# Shaping a nanobody against 3-hexulose-6-phosphate isomerase

The target, 3-hexulose-6-phosphate isomerase from Euryarchaeota: MNVKSSVRNIISEISSVMEEIDENTVEEVISEILKANKIFIVGAGRSGLVGKAFAMRLMQIGFKVYVVGETITPSMEEGDLLIAISNSGETKSVCLASQIAMTIKGNLIGITSNKNSRLAKKSTKSIIIDAKHRTDPTRFVQKGFHNEVPSFAPLGTLFEVSTFLFFEGLIGSLMERTNRKEEDLKKMHSVLE

The starting nanobody: QVQLQESGGGLVAAGGSLRLSCAASGNLNIVLLFGWYRQAPGKERELVASIARLGETDYADSVKGRFTISRDNAKNTVYLAMASLKPEDTAVYYCAALVILSSSRSSSKAEEELYWGQGTQVTVSS

Modelled complex:
């Protein structure tokens, strides 16, 4: 499988995963982000990198955002939001941060592929990126045929890539809702006249 | 379902200061945008200042440098600090809020509504 075919497969799989996300839950997540005083983001490995990318985008919009484990991170307080990212929903560091958030009566949004995970059950709201049946943990090993490397769709990365694109969609909605100007008031005023 | 309660108007001498407040309450989830409008006798209502959810502000040219808008999201309250007041600032000042209503229903993301306060009189004497 060449690069273009792999990319097409990833795009197709992501489209299917995105269609399964509950729109009402997305709206609740957007509301929680808009209400939060400070936003904290946690994830390990590739999920942590996806979380950092999202944090940077939120900061550019104007949110107070912190990545758990960075050099300078303020204490989380009641009324703050933790966004926790874990494919399995069982990652120890992520679950620990999530437990702390709930102990201090913060809000918790879980991003996971496993609706039955500890992360999903602890979360006030959870987004299920159902990529696990499309993710094959089995890696093809190079067989005795020289340079034959079986191409597998990067199914082991489908959760993180899907989550990245989901976050970009959230950024679009958040930008629209936070970038309101006097013209929005004038238009609605004119409609009433 | 949503009420805007204005306060802080009154009579003040030219060069003086006033601070208006407007608290939003009722069946609302998020205030996306607050605005202050004013209407002098015989004139059309005009936007004075606005402030978005994350604090981005906009001002009418006639009040730049003299008026400051701010908001407290935890209290759903907007403020207008007015300094160096002039007789031409005399008007009824109205609070406006573009809100997302509280919803337990599905598919309500587009329920944005505009609400107005009753107005508060500001009079600046010569």
């Amino acid at each position: 499988m060449n690069v273009k075919s792999s990319v097409r497969n990833i795009i197709s799989e992501i489209s299917s995963v995105m269609e399964e996300i509950d729109e009402n839950t997305v709206e609740e997540v957007i509301s929680e982000i808009l209400k939060a005083n400070k936003i904290f983001i946690v994830g390990a490995g590739r999920s942590g990198l996806v979380g950092k990318a999202f944090a940077m985008r939120l900061m550019q919009i104007g949110f107070k955002v912190y990545v758990v484990g960075e050099t300078i991170t303020p204490s989380m307080e009641e009324g703050d939001l933790l966004i926790a990212i874990s494919n399995s929903g069982e990652t120890k560091s992520v679950c620990l941060a999530s437990q702390i958030a709930m102990t201090i009566k913060g809000n918790l949004i879980g991003i996971t592929s496993n609706k039955n995970s500890r992360l999903a059950k602890k979360s006030t709201k959870s987004i299920i990126i159902d990529a696990k049946h499309r993710t094959d943990p089995t890696r093809f090993v190079q067989k005795g045929f020289h340079n034959e490397v079986p191409s597998f769709a990067p199914l082991g990365t489908l959760f993180e890539v899907s989550t990245f694109l989901f976050f970009e969609g959230l950024i679009g909605s958040l930008m629209e809702r936070t970038n309101r100007k006097e013209e929005d008031l004038k238009k609605m005023h004119s409609v009433l006249e | 379902q949503v009420q805007l309660q204005e306060s802080g108007g009154g009579l003040v001498a030219a060069g003086g200061s006033l601070r208006l407040s407007c608290a939003a309450s009722g069946n609302l989830n998020i205030v996306l945008l607050f605005g202050w409008y004013r209407q002098a006798p015989g004139k059309e209502r005009e936007l004075v200042a606005s402030i978005a959810r994350l604090g981005e502000t906009d001002y009418a040219d006639s009040v730049k440098g003299r008026f400051t808008i701010s908001r407290d999201n935890a209290k759903n309250t907007v403020y207008l600090a007015m300094a160096s007041l002039k007789p031409e600032d005399t008007a009824v000042y109205y609070c406006a809020a573009l809100v997302i209503l509280s919803s337990s229903r599905s598919s309500s993301k587009a329920e944005e509504e505009l609400y107005w306060g009753q107005g508060t009189q500001v009079t600046v004497s010569s």

The site is mostly helical. The nanobody's CDR1 spans target L34, K35 and the charged stretch around R180. CDR2 reaches a patch formed by target I61, G62, F63 and T178, while CDR3 and the framework cover target L185 and M188.

Numbering runs sequentially along each chain, without an antibody scheme. Every structure and binding outcome here is computed rather than measured. Each mutant is built on the template, the best nanobody so far.

## A110P and Y115W

What do a rigid proline and a larger ring do in CDR3?

Result: They are predicted to weaken binding. Neither position had a steady contact before. P110 now meets target S31, L34 and K35, but the nanobody shifts, and its N29 trades hydrogen bonds to target S31 and K35 for backbone ones nearby. The template stays.

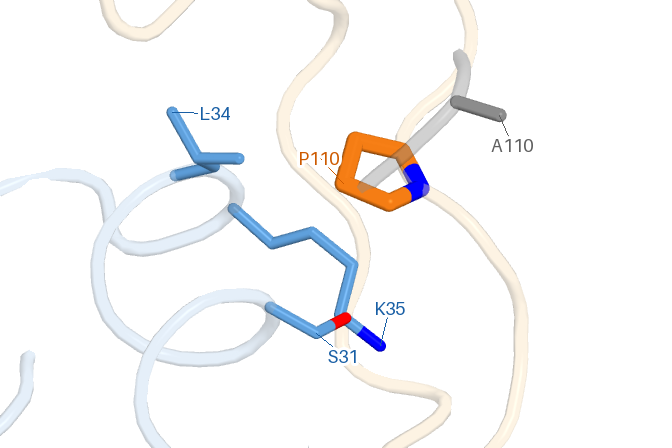
A110P beside target S31, L34 and K35 (blue), old side chain gray and new orange, with the old binder overlaid on the new pose. Dashes in these pictures mark polar contacts in a single prediction; the description keeps to bonds found in a majority of the models.

## E111K and L114A

What if CDR3 has one charge reversed and a leucine trimmed?

Result: This mutant is predicted to bind more tightly and becomes the template. A114 still touches target M188, so leucine's bulk seems unnecessary, and position 111 has no steady contact either way. Binder A96 gains contact with target L185, and binder D58 no longer sits near target E182, possibly easing repulsion.

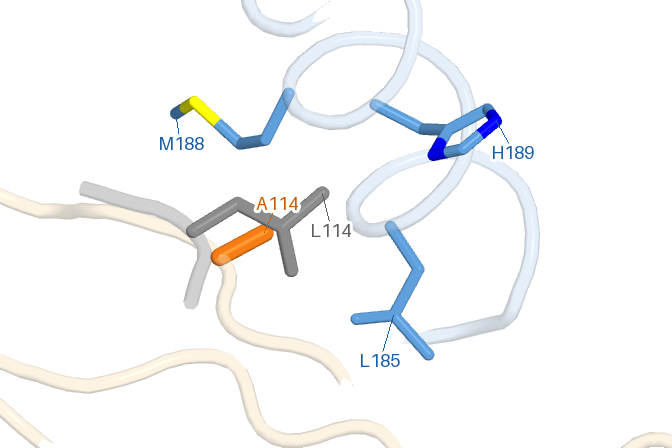
L114A with target L185, M188 and H189.

## K109R and A110P

How does the CDR3 proline fare beside an arginine?

Result: The pair is predicted to strengthen binding, and both changes are kept. K109 had no steady partner, whereas R109 forms a salt bridge with target E176, despite the target's positive R177 and R180 nearby. P110 rests against target E27, which alanine only grazed. Proline's effect may therefore depend on its neighbours.

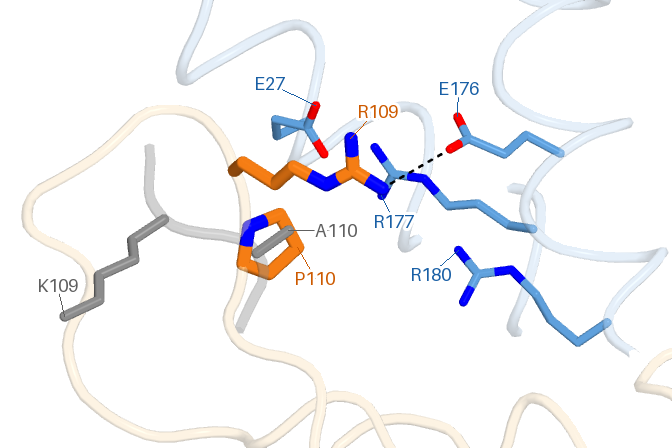
K109R and A110P with target E27, E176, R177 and R180.

## A52Y and E113K

What follows from enlarging a CDR2 alanine while reversing a CDR3 charge?

Result: Predicted binding is far weaker, so both are dropped. A52 scarcely reached the target; Y52 hydrogen-bonds to target D184 and the K181 backbone. However, the nanobody moves, its L32 leaves target R177 and R180, and position 113 loses target L192. New hydrogen bonds need not repay lost packing.

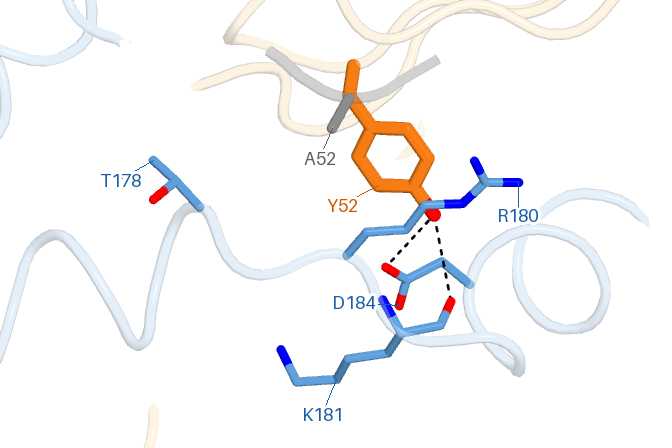
A52Y with target T178, R180, K181 and D184.

## L32Q and R53E

What if a CDR1 leucine turns polar and a CDR2 arginine turns acidic?

Result: The mutant is predicted to bind much more weakly and is discarded. L32 lay against target R177 and R180, and R53 hydrogen-bonded to the backbone of target L34. The mutant cannot be placed reliably, so losing these contacts is only a possible explanation.

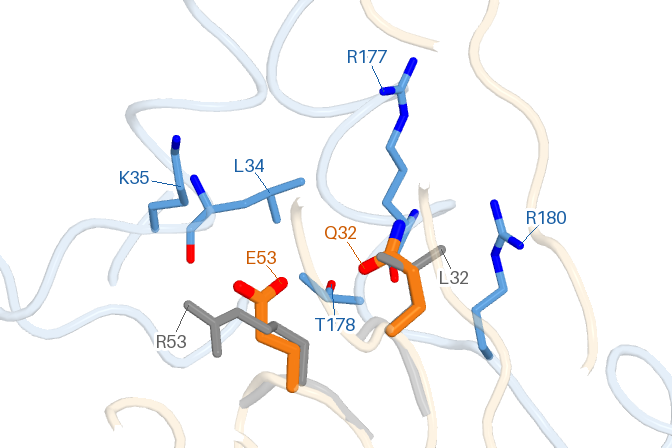
L32Q and R53E overlaid on the template's pose, with target L34, R177 and R180.

## N29D and R109Y

How do an acid in CDR1 and an aromatic ring in CDR3 compare with the template?

Result: They are predicted to weaken binding, and the template stands. D29 keeps the hydrogen bond to target S31 and turns the one to K35 into a salt bridge. Y109 only brushes target E23 and gives up the bridge to target E176, plausibly the greater cost.

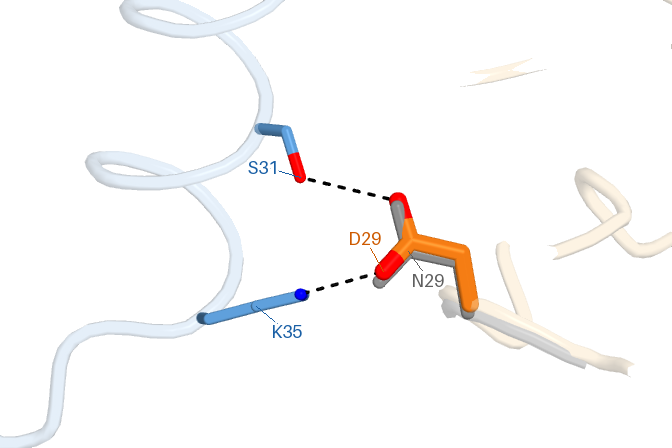
N29D with target S31 and K35.

## L54F and S108K

What happens with phenylalanine in CDR2 and another lysine in CDR3?

Result: Binding is predicted to weaken sharply, and neither is kept. L54 fitted against target I61, G62, F63 and T178, while S108 touched target E23. A rigid ring may suit that patch poorly, but no dependable pose emerges to show it.

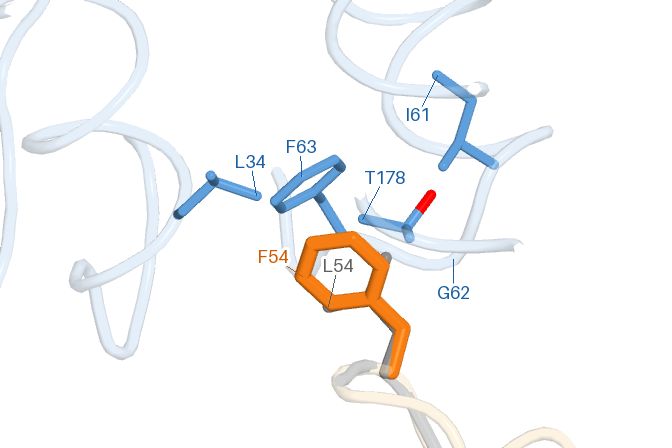
L54F overlaid on the template's pose, with target I61, G62, F63 and T178.

## L33W and E112W

What does a tryptophan in each of CDR1 and CDR3 bring?

Result: The pair is predicted to weaken binding greatly and is set aside. L33 contacted target R180, K181 and L185, and E112 paired with target R180. Tryptophan cannot make that salt bridge and may crowd position 33, though the mutant's placement is uncertain.

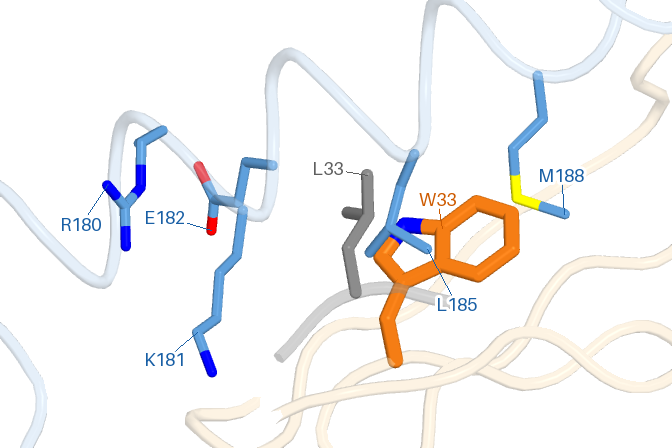
L33W with target R180, K181, E182, L185 and M188.

## L98G and E113D

What if CDR3 loses one side chain and has another shortened?

Result: Much weaker binding is predicted, leaving the template unchanged. L98 lay across target R180, L185 and M188, and E113 touched target L192. No trustworthy pose remains. Glycine removes packing surface and loosens the backbone, and either could matter.

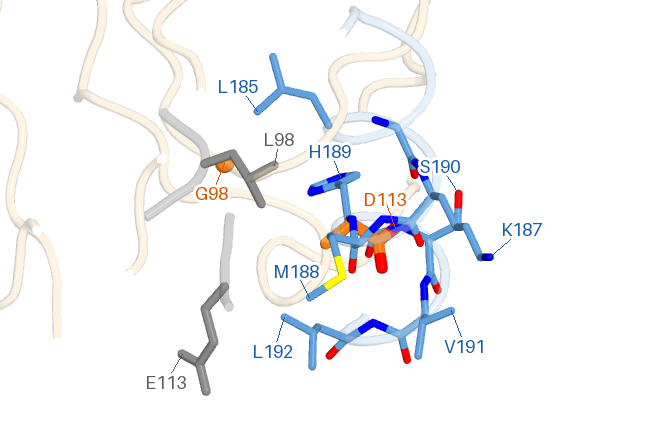
L98G and E113D overlaid on the template's pose, with target L185 through L192.

## L54Y and E56T

How does CDR2 respond to two hydroxyl-bearing side chains?

Result: This mutant is predicted to bind far more weakly and is dropped. Y54 hydrogen-bonds to target T178 but loses leucine's contacts with target G62 and F63. T56 lacks even glutamate's faint touch on target N179. The nanobody shifts and its N29 loses hydrogen bonds to target S31 and K35, perhaps because the ring needs room.

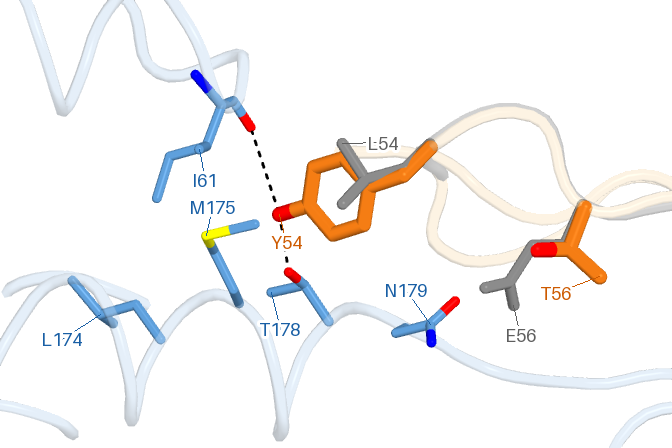
L54Y and E56T with target I61, M175, T178 and N179, the old binder overlaid on the new pose.

## R105K and E113D

Do two charge-preserving changes in CDR3 matter?

Result: Predicted binding is about the same, so the template is retained. K105 loses a marginal contact with target N24, and D113 leaves target L192 to skim M188. Since E113D is tolerated here, L98G looks the likelier cause of the earlier loss.

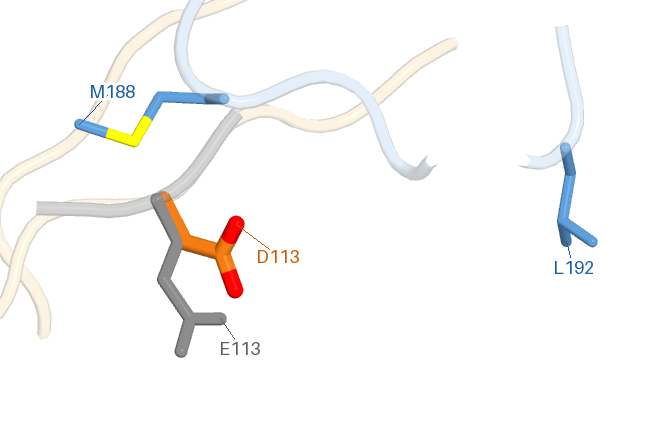
E113D with target M188 and L192.

## L54A and R109Q

What about a smaller residue in CDR2 and a neutral one in CDR3?

Result: Together they are predicted to weaken binding severely, and neither carries forward. Alanine probably cannot cover the target's I61 patch as leucine did, and glutamine cannot form arginine's salt bridge to target E176. Without a reliable pose, both explanations remain inferences.

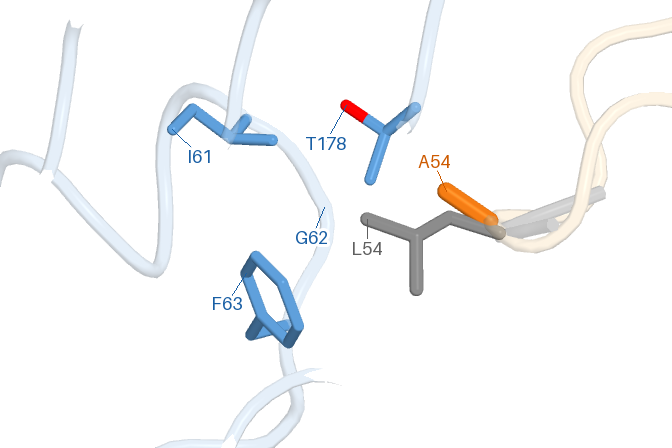
L54A overlaid on the template's pose, with target I61, G62, F63 and T178.

## L32S and L98N

What if leucines in CDR1 and CDR3 both become polar?

Result: The nanobody is predicted to bind much more weakly, and the template holds. No convincing pose is found. Both leucines leaned on target R180, and arginine has a hydrocarbon stem, which may explain why nonpolar residues suit this charged surface.

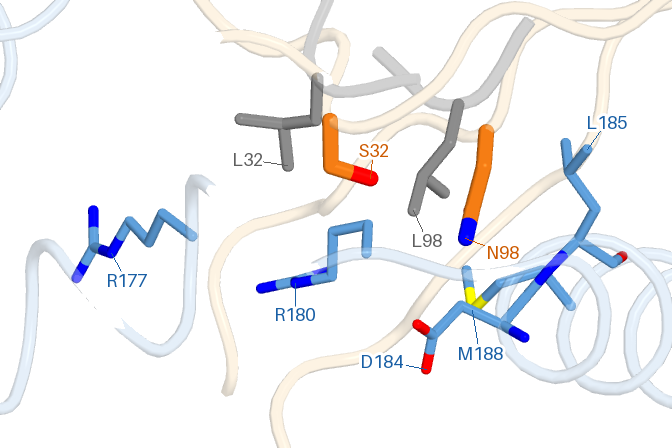
L32S and L98N overlaid on the template's pose, with target R177, R180, L185 and M188.

## R53L and I100E

What comes of removing a charge from CDR2 and adding one to CDR3?

Result: The mutant is predicted to bind more tightly and takes over as template. L53 replaces a backbone hydrogen bond to target L34 with packing against that leucine. Where I100 had no steady contact, E100 forms a salt bridge with target R177, although the target's acidic E27 is close. Either change could carry the gain.

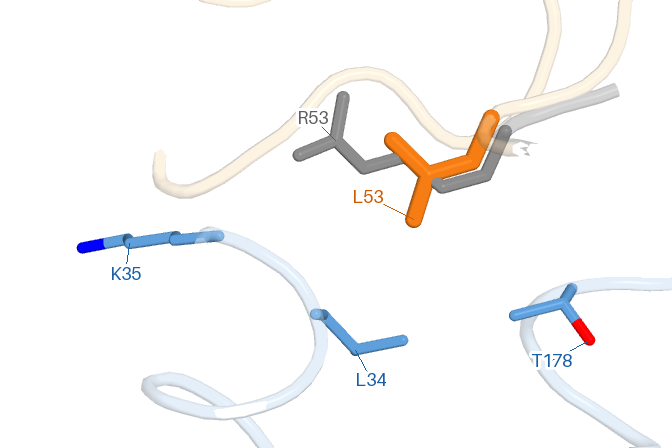
R53L with target L34, K35 and T178.

## I30V and Y115W

How does a shorter CDR1 side chain combine with tryptophan in CDR3?

Result: Binding is predicted to be essentially unchanged, and neither is adopted. V30 keeps target L34 but loses K35, while W115 reaches target V191, which tyrosine did not. Gains and losses may cancel.

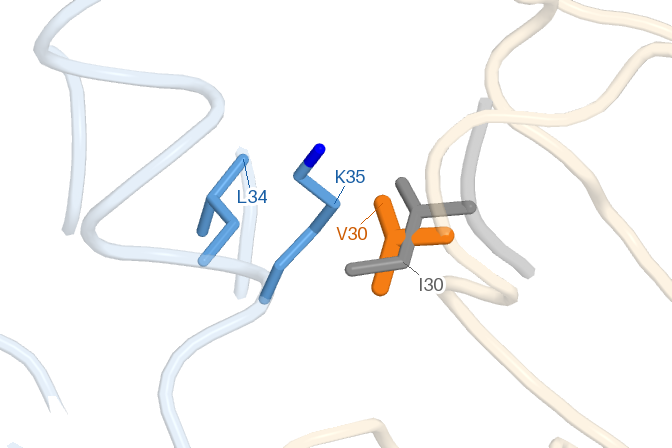
I30V with target L34 and K35.

## L33V and S108W

What if CDR1 takes a valine and CDR3 a bulky ring?

Result: The changes are predicted to weaken binding and are left behind. V33 keeps target L185 but exchanges R180 and K181 for D184 and M188. W108 finds no steady partner where serine grazed target E27. Leucine's longer reach may matter at position 33.

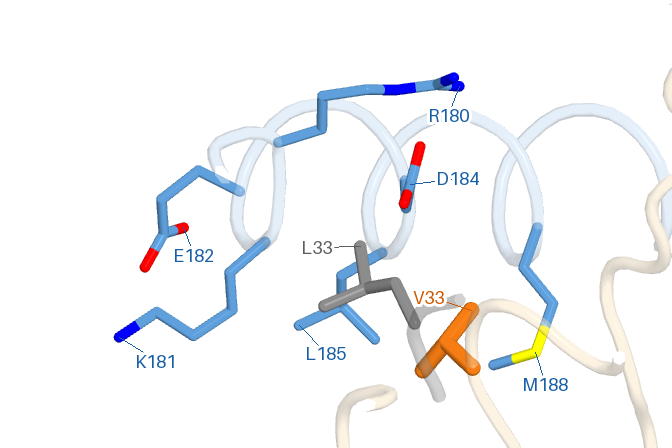
L33V with target R180, K181, D184, L185 and M188.

## E100D and R109S

What happens when two charged CDR3 residues give way to shorter ones?

Result: This mutant is predicted to bind more weakly, so the template remains. D100 still bridges to target R177 but no longer packs against it, and S109 loses target E176. A new salt bridge from binder K111 to target E27 apparently does not compensate.

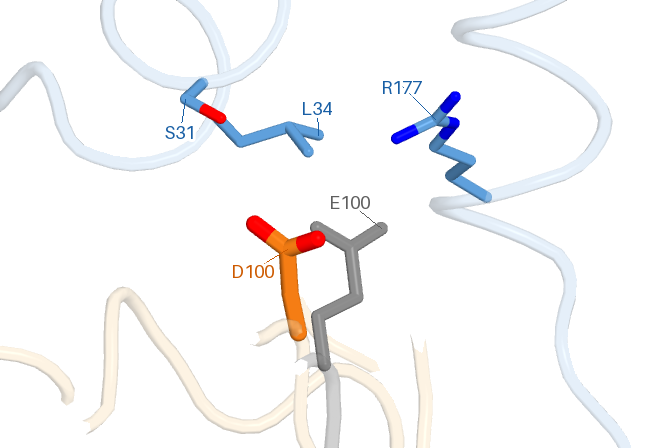
E100D with target S31, L34 and R177.

## What does this target want?

The best design carries R53L, I100E, K109R, A110P, E111K and L114A, and is predicted to bind far more tightly than the start, with a confidently modelled interface.

Its sequence: QVQLQESGGGLVAAGGSLRLSCAASGNLNIVLLFGWYRQAPGKERELVASIALLGETDYADSVKGRFTISRDNAKNTVYLAMASLKPEDTAVYYCAALVELSSSRSSSRPKEEAYWGQGTQVTVSS

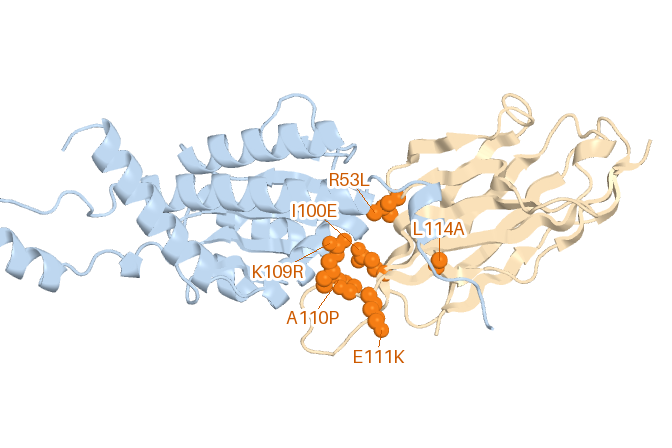
The whole final complex, target pale blue and binder pale orange, with changed side chains as orange spheres.

The predictions favor medium-sized nonpolar side chains at the core: binder L32, L33 and L98 around target R180, L54 on the target's I61 patch, and I30 and L53 against target L34. Around these, they favor complementary polar partners: binder E100 with target R177, E112 with target R180, R109 with target E176, and N29 with target S31 and K35. Alanine appears sufficient at binder position 114.

They disfavor mutants that enlarge, shrink or add polarity to the leucines at 32, 33, 54 and 98, remove the charge at 109, or gain contacts by displacing the nanobody. Because the changes come in pairs, each single-position preference remains an inference.